# Side-chain swaps in a minibinder for an Armillaria lectin/glucanase

The target is a concanavalin A-like lectin/glucanase from Armillaria.

Target sequence: MLSCLALVASFFAVSSAQQFGPYYSLGATSSYIIEATTTLTPSKVPSPAADRLALWPGMGTDGGGLYQSIVLAVASPESECGGSTGQWCAFASVYDGTQQSGDSVPIDANTPVTINYKYDESNESYTQKVTVNGKVISTITTCPSVSSVAIGWGTAVECQDDACNGTSTTHTYTNTTIVLAAADSSFGSTLSVNLVTASEITSDDNITWTVESISVPEYSW

Starting binder sequence: MLDLEDATVDDYEDLRDRPEHSFVFQDPSGDYSELLIVRDGDVIYAYEYTRRGDDASLELLSVTR

Modelled complex:
Amino acid sequence: MLSCLALVASFFAVSSAQQFGPYYSLGATSSYIIEATTTLTPSKVPSPAADRLALWPGMGTDGGGLYQSIVLAVASPESECGGSTGQWCAFASVYDGTQQSGDSVPIDANTPVTINYKYDESNESYTQKVTVNGKVISTITTCPSVSSVAIGWGTAVECQDDACNGTSTTHTYTNTTIVLAAADSSFGSTLSVNLVTASEITSDDNITWTVESISVPEYSW
Amino acid sequence: MLDLEDATVDDYEDLRDRPEHSFVFQDPSGDYSELLIVRDGDVIYAYEYTRRGDDASLELLSVTR
Repeated sequence: MLSCLALVASFFAVSSAQQFGPYYSLGATSSYIIEATTTLTPSKVPSPAADRLALWPGMGTDGGGLYQSIVLAVASPESECGGSTGQWCAFASVYDGTQQSGDSVPIDANTPVTINYKYDESNESYTQKVTVNGKVISTITTCPSVSSVAIGWGTAVECQDDACNGTSTTHTYTNTTIVLAAADSSFGSTLSVNLVTASEITSDDNITWTVESISVPEYSW
Repeated sequence: MLDLEDATVDDYEDLRDRPEHSFVFQDPSGDYSELLIVRDGDVIYAYEYTRRGDDASLELLSVTR
């Protein structure tokens, strides 16, 4: 009967299955984001292969929805996206209480992945476009029932399961542009970073904000 | 009497109610993970919140002054 206390201690060890690494974070704006674009270039997937390492630029909302196109490393890229050993799986994705995604497509290491989020005022929805070599490879449009507009933009390194016992790999975000619906002179001062190296965020009009580069190092949990 | 540097998992709902933004990830297994950014004046607190089944944890990752 009293052995349950030992089981509780073991159970807490299991609860560390998901963790964040280095990040770059902007928000909240007093306005909202009508368009955000960045180019994510992953390096090699972690070795040995493990489930699951996600690299993503995302937009958060005050309602709990998250617009997140993902570049994902998994133990079996064949099962995840029809890929081969050493490939990432790239896809558009949104969380709004449930997860929805576009097609998951294998990409090689060092492939620039351009991720664009754009708000359509008439439909009150965001469209995500994941573009490789000038072609949209994954897309999703959130239906109007998700009423939250994006108030933050940021990058994440996120591990799950066995990947949290390893080391994430380097990557970059380049040519980042975030366009607000209305000017917000405080947006740049909302910056919070952990372990990344980034160019200065700048804006001429407090509507269009740019960051030339964000460099993300290896990280171990 | 919420002390942001000493916040615990029991404070999560109060932290989430502040004007801030969060990045949330939930995988197919139903685990929930969130990078929660909380502003208090010029000071920014970043937390990792995780929930797996009935277990949850909150960890302070950084304080930016």

All structures and binding effects described here are computational predictions, with no experimental measurement behind them.

## V24L

Each mutant is compared with the incumbent, the best design so far, which at first is the starting binder. V24L lengthens Val24, a residue of the binder's first strand that rests against the target's Tyr95.

The predicted effect on affinity is detrimental. The mutant has no reliable placement on the target, so its contacts cannot be read. Leucine is also hydrophobic but reaches farther, which suggests that the site favors a compact side chain. Val24 stays.

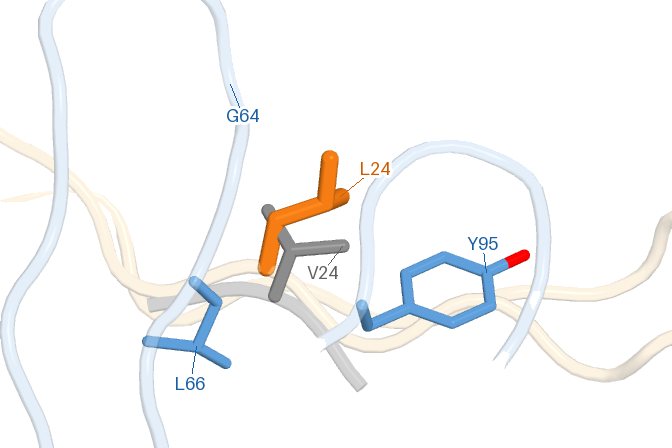
V24L near target Gly64, Leu66 and Tyr95, with the old side chain in gray, the new one in orange and target residues in blue. The close-ups each come from a single predicted structure, whose polar contacts are dashed; the discussion ignores those that don't recur across predictions.

## L35W

Leu35, on the binder's second strand, lies against the aromatic rings of target Phe20 and Tyr23. L35W replaces it with a bulky indole.

The swap reads as a loss for predicted binding, and no trustworthy complex emerges. Aromatic neighbors do not guarantee room for another ring, and tryptophan is probably too large for the space that leucine fills. The swap is dropped.

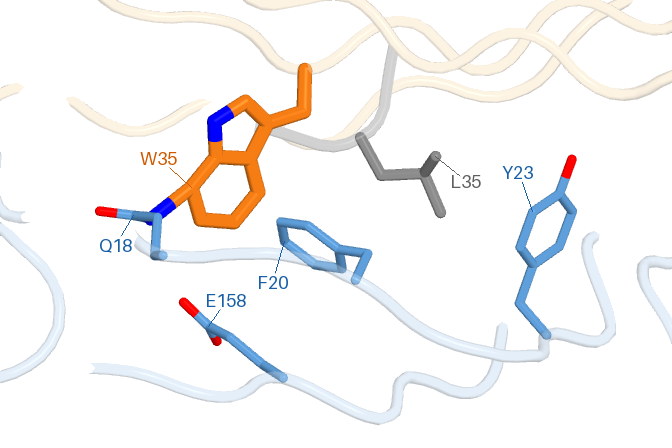
L35W with target Gln18, Phe20, Tyr23 and Glu158.

## E34V

Binder Glu34, also on the second strand, only grazes target Phe20. E34V exchanges its carboxylate for a short, branched hydrocarbon.

The computed consequence is weakened binding, with the binder's position left uncertain. Valine generally suits strands, and glutamate has little contact to lose, so the interface offers no clear explanation. The incumbent is unchanged.

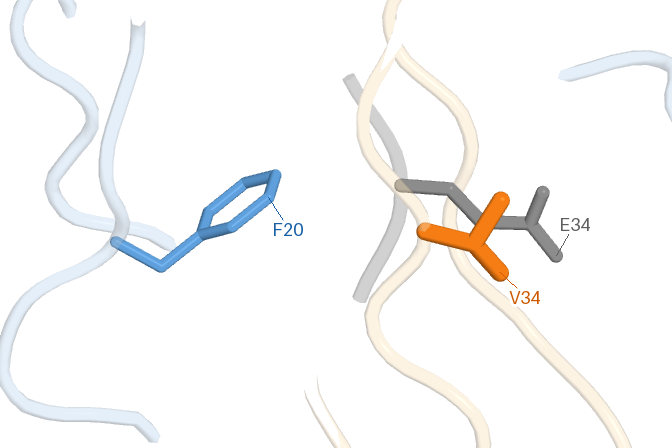
E34V beside target Phe20.

## R39F

Arg39, farther along the binder's second strand, leans on target Thr190. R39F puts a rigid aromatic ring in place of this flexible, charged side chain.

What the swap does is reduce predicted binding, and the mutant finds no convincing pose. Arginine can lay its aliphatic stem against threonine while keeping its tip in water, an arrangement that phenylalanine presumably cannot copy. Arg39 is retained.

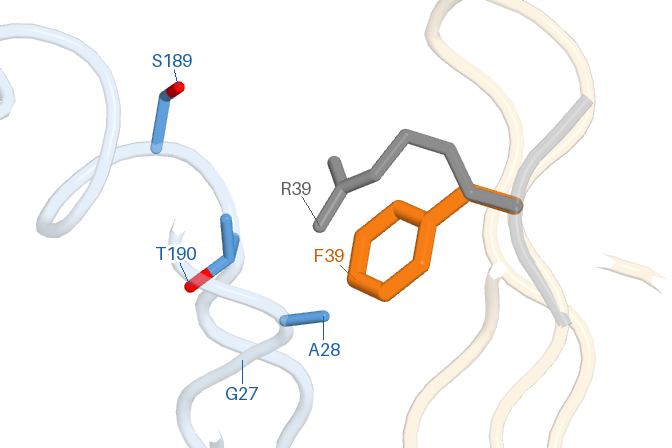
R39F overlaid on the incumbent's pose, with target Gly27, Ala28, Ser189 and Thr190.

## E34L

E34L replaces binder Glu34, in marginal contact with target Phe20, with a hydrophobic residue that reaches farther than valine.

The expected effect on affinity is unfavorable, and the docking is again unreliable. Neither hydrocarbon stands in for glutamate, so proximity to Phe20 seems a poor reason to make this position nonpolar. The incumbent stands.

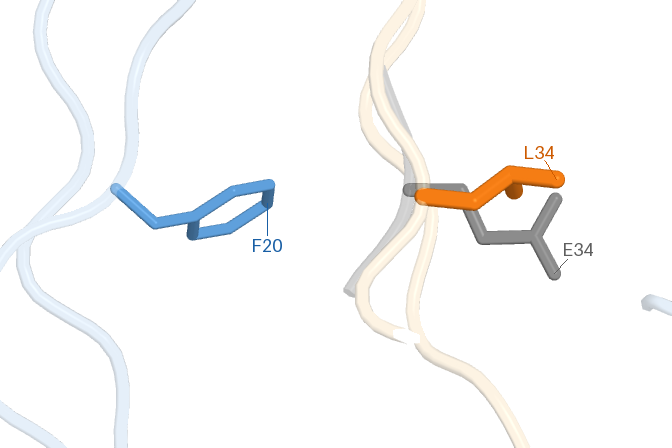
E34L beside target Phe20.

## L35D

L35D places a short, acidic side chain where binder Leu35 meets target Phe20 and Tyr23.

On the prediction, this is a loss for binding, and no well-defined complex forms. Aspartate would give up hydrophobic contact and pay to shed water beside the rings. Together with the tryptophan mutant, this suggests that both size and nonpolar character matter. Leucine remains.

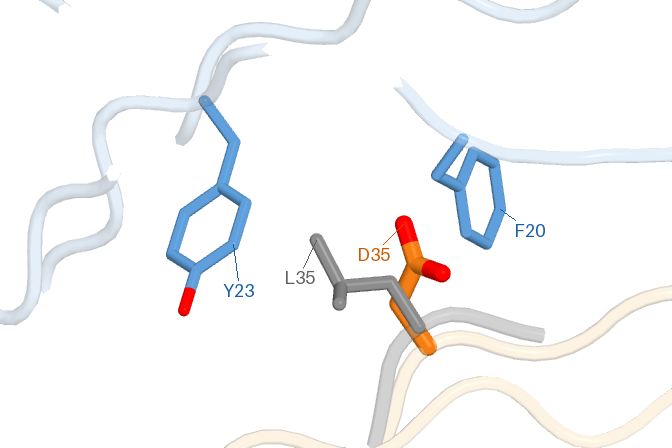
L35D superimposed on the incumbent's pose, with target Phe20 and Tyr23.

## S62Y

Ser62, on the binder's fourth strand, hydrogen-bonds to target Tyr23. S62Y keeps a hydroxyl but mounts it on an aromatic ring.

The modelled consequence is weaker binding, with no dependable pose. Tyrosine holds its hydroxyl much farther from the backbone, so it probably overshoots serine's partner and may crowd the surface. The swap is not kept.

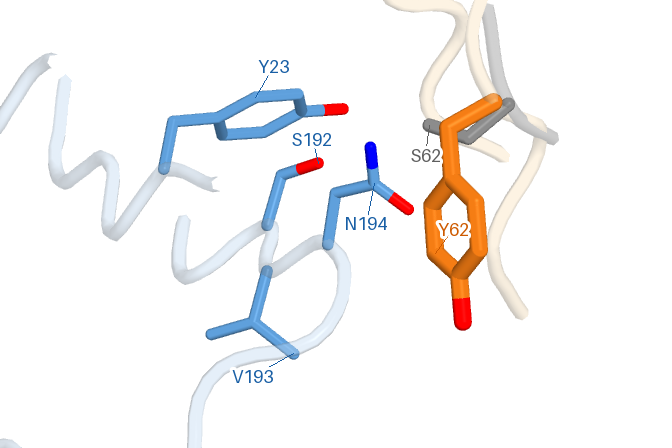
S62Y laid onto the incumbent's pose, with target Tyr23, Ser192, Val193 and Asn194.

## I44A

Ile44, on the binder's third strand, sits against target Thr190 and Ser192. I44A trims it to a methyl group.

The swap lowers predicted binding and leaves the arrangement of the partners in doubt. Alanine is likely too short to reach this patch, and it also supports a strand less well than isoleucine. Ile44 stays.

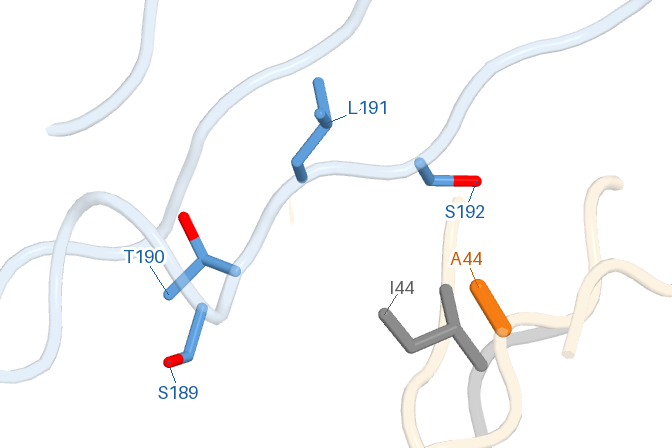
I44A with target Ser189, Thr190, Leu191 and Ser192.

## F23Y

Phe23, on the binder's first strand, nestles among target Trp56, Met59, Gly60, Leu66, Gly152, Trp153 and Gly154. F23Y adds a hydroxyl to its ring.

The predicted effect on affinity is beneficial. The ring keeps most of its packing, and the new tyrosine hydrogen-bonds to target Ser25 and to the backbone of Trp153 and Gly154. The likely reason is that this largely nonpolar pocket has polar groups waiting within reach of the hydroxyl.

Elsewhere, binder Leu61 comes to rest on target Tyr23. Binder Phe25 loosens from target Glu158, while binder Asp27 loses its hydrogen bond to Gln18 and its packing against Gln160. The mutant becomes the incumbent.

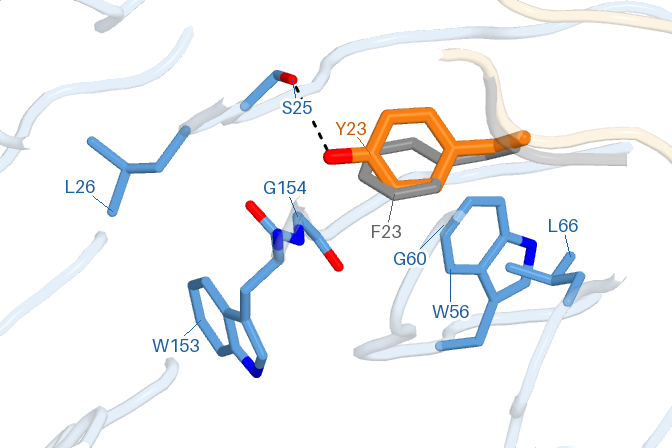
F23Y among target Ser25, Leu26, Trp56, Gly60, Leu66, Trp153 and Gly154.

## Y32S

Tyr32, on the binder's second strand, makes only glancing contact with target Gln18. Y32S removes the ring and leaves a small polar side chain.

This is a large loss for predicted binding, and the mutant cannot be placed with confidence. So faint a contact does not account for the result. The ring may instead support the binder's own fold. The incumbent keeps Tyr32.

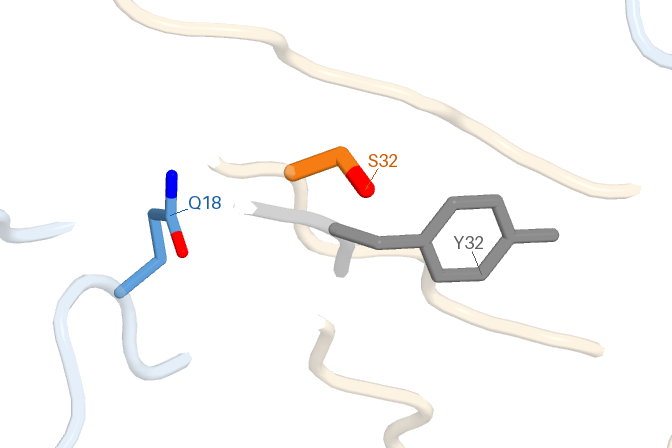
Y32S beside target Gln18.

## E34D

E34D shortens binder Glu34, still just brushing target Phe20, while preserving its charge.

The computed consequence is greatly weakened binding, without a credible pose. Charge alone evidently does not suffice, just as hydrophobicity does not in the valine and leucine mutants. Glutamate's combination of length and polarity may matter within the binder, though the contacts cannot establish this. Glu34 is retained.

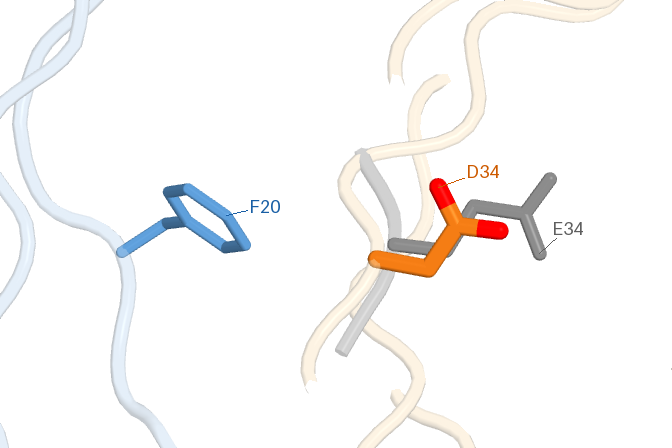
E34D beside target Phe20.

## F25N

In the incumbent, Phe25 of the binder's first strand only skims target Gln18, Gln68, Gln99, Glu158 and Gln160. F25N substitutes a small amide for the ring.

What the swap does is boost predicted binding by a large margin. Asn25 hydrogen-bonds to target Gln68 and rests against Tyr95, and a backbone hydrogen bond appears between binder Ser22 and target Thr61. A loosely held hydrophobic ring probably gains little among glutamines and a glutamate, whereas an amide can both donate and accept hydrogen bonds. The new incumbent carries F23Y and F25N.

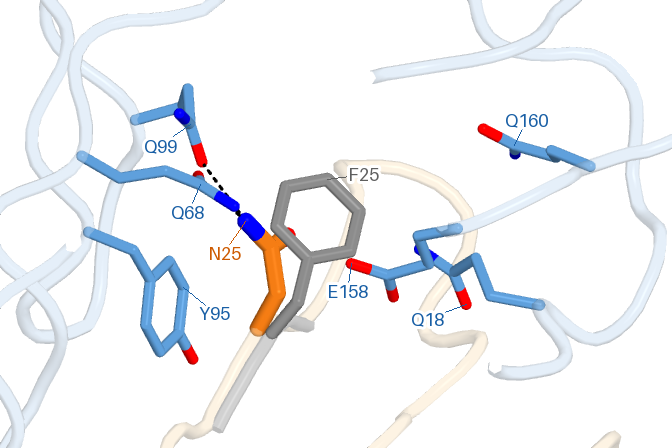
F25N among target Gln18, Gln68, Tyr95, Gln99, Glu158 and Gln160.

## L35S

L35S puts a small, neutral, polar residue in place of binder Leu35, which still contacts target Phe20 and Tyr23.

The expected effect on affinity is strongly detrimental, and the binding geometry is unresolved. Serine would leave the rings uncovered without introducing a charge, so lost packing may be enough to explain the result. With tryptophan and aspartate also disfavored, a medium-sized hydrophobic residue appears the best match. The swap is discarded.

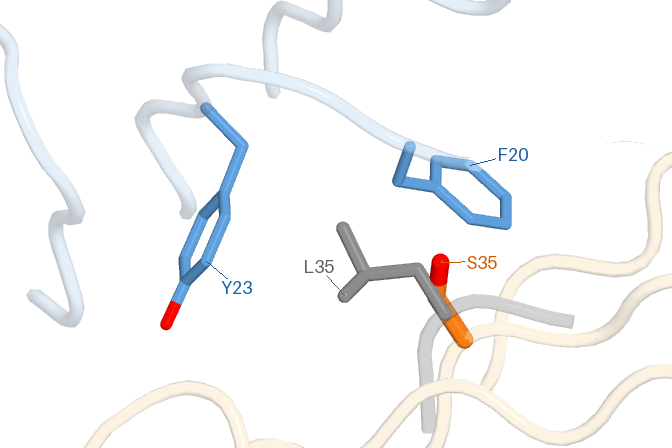
L35S overlaid on the incumbent's pose, with target Phe20 and Tyr23.

## V24P

Binder Val24 touches target Tyr95 and now lies between the two accepted swaps. V24P replaces it with proline, whose side chain closes back onto the backbone.

The swap is a gain for predicted binding. Pro24 keeps the Tyr95 contact and also fits against target Gly65 and Leu66. Proline often disrupts strands, but here its compact ring seems to add contact without leucine's extra reach, and it may stiffen the segment.

Nearby, binder His21 regains hydrogen bonds to target Ser25 and the Leu26 backbone. The backbone bond from binder Ser22 to target Thr61 disappears, and binder Tyr23 draws away from target Met59 and Gly60. V24P joins F23Y and F25N in the incumbent.

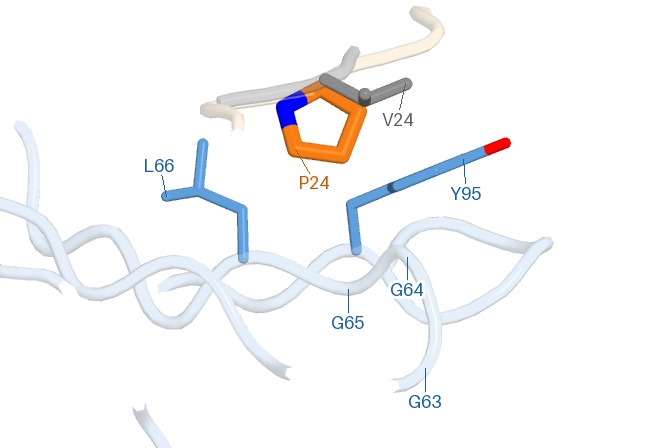
V24P with target Gly63, Gly64, Gly65, Leu66 and Tyr95.

## E20D

Glu20, in a binder loop, lightly brushes target Ile151. E20D shortens this acidic side chain.

The modelled consequence is essentially preserved binding. Asp20 grazes Ile151 in the same way, and side-chain length probably matters little at so peripheral a loop position. With no clear gain, the incumbent keeps glutamate.

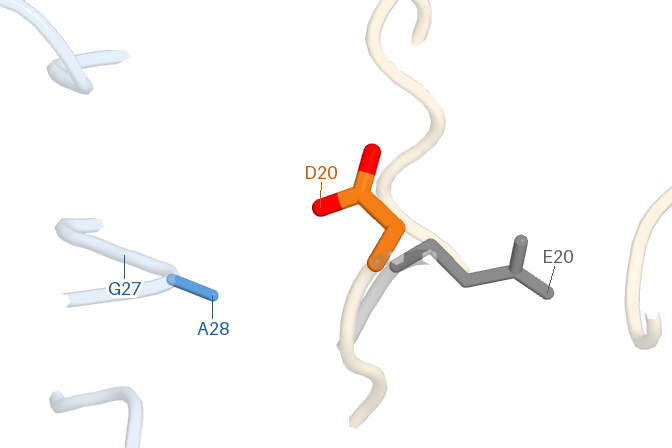
E20D near target Gly27 and Ala28.

## S22E

Ser22, on the binder's first strand, is in slight contact with target Gly60. S22E introduces a longer, negatively charged side chain.

The swap sharply reduces predicted binding, and no secure pose is found. Serine's slight contact does not explain this by itself. Because the flanking binder residues His21 and Tyr23 sit close against the target, there may be little room or water for a carboxylate. Ser22 stays.

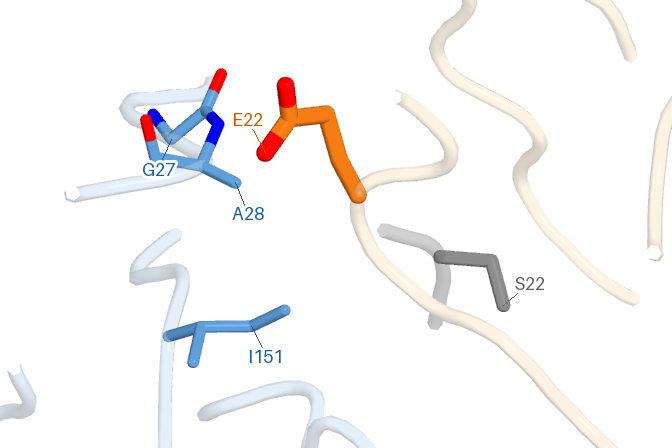
S22E superimposed on the incumbent's pose, with target Gly27, Ala28 and Ile151.

## The resulting design

The best design overall combines F23Y, V24P and F25N. It is predicted to bind far better than the starting binder, and its interface is modelled with confidence.

Final binder sequence: MLDLEDATVDDYEDLRDRPEHSYPNQDPSGDYSELLIVRDGDVIYAYEYTRRGDDASLELLSVTR

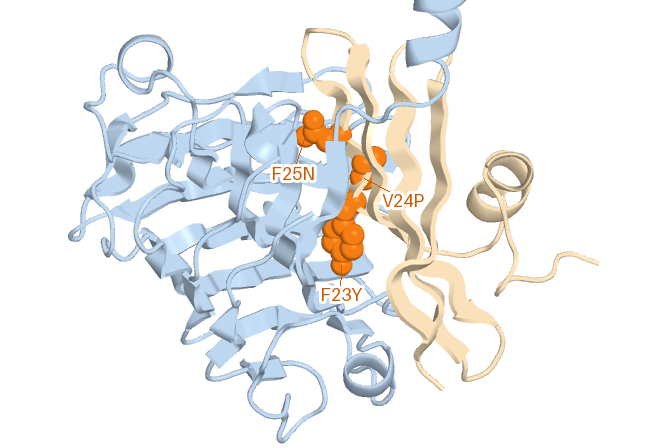
The whole final complex, with the target in pale blue, the binder in pale orange and the side chains that differ from the start as orange spheres.

## What the target wants from a binder

The predictions favor a first strand that matches the target residue by residue. Binder position 23 suits an aromatic ring with a hydroxyl, packed against target Trp56, Leu66 and Trp153 and hydrogen-bonded to Ser25 and the pocket's backbone. Position 24 suits compact proline against target Gly65, Leu66 and Tyr95. Position 25 suits a small amide, which in the final model bonds to target Gln68 and Gln99.

A second patch centers on target Phe20 and Tyr23. Here the predictions favor medium-sized, nonpolar leucine at binder position 35 and short, polar serine at 62, which bonds to target Tyr23 and Ser192. Beside this patch, isoleucine at binder position 44 supplies the bulk to reach target Thr190.

Other binder residues contribute in the final model, although no swap tests them. His21 bonds to target Ser25 and nearby backbone, Asp27 and Asp31 to Gln160, Ser33 to Glu158, Glu48 to the Phe20 backbone and Thr50 to Ser16. Binder Arg52 forms a salt bridge with target Asp161.

The predictions disfavor added bulk at binder positions 24, 35 and 62, small polar residues at 35, truncation at 44, phenylalanine at 39 and glutamate at 22. They also favor leaving binder Tyr32 and Glu34 in place, since a residue that scarcely meets the target is not necessarily free to change.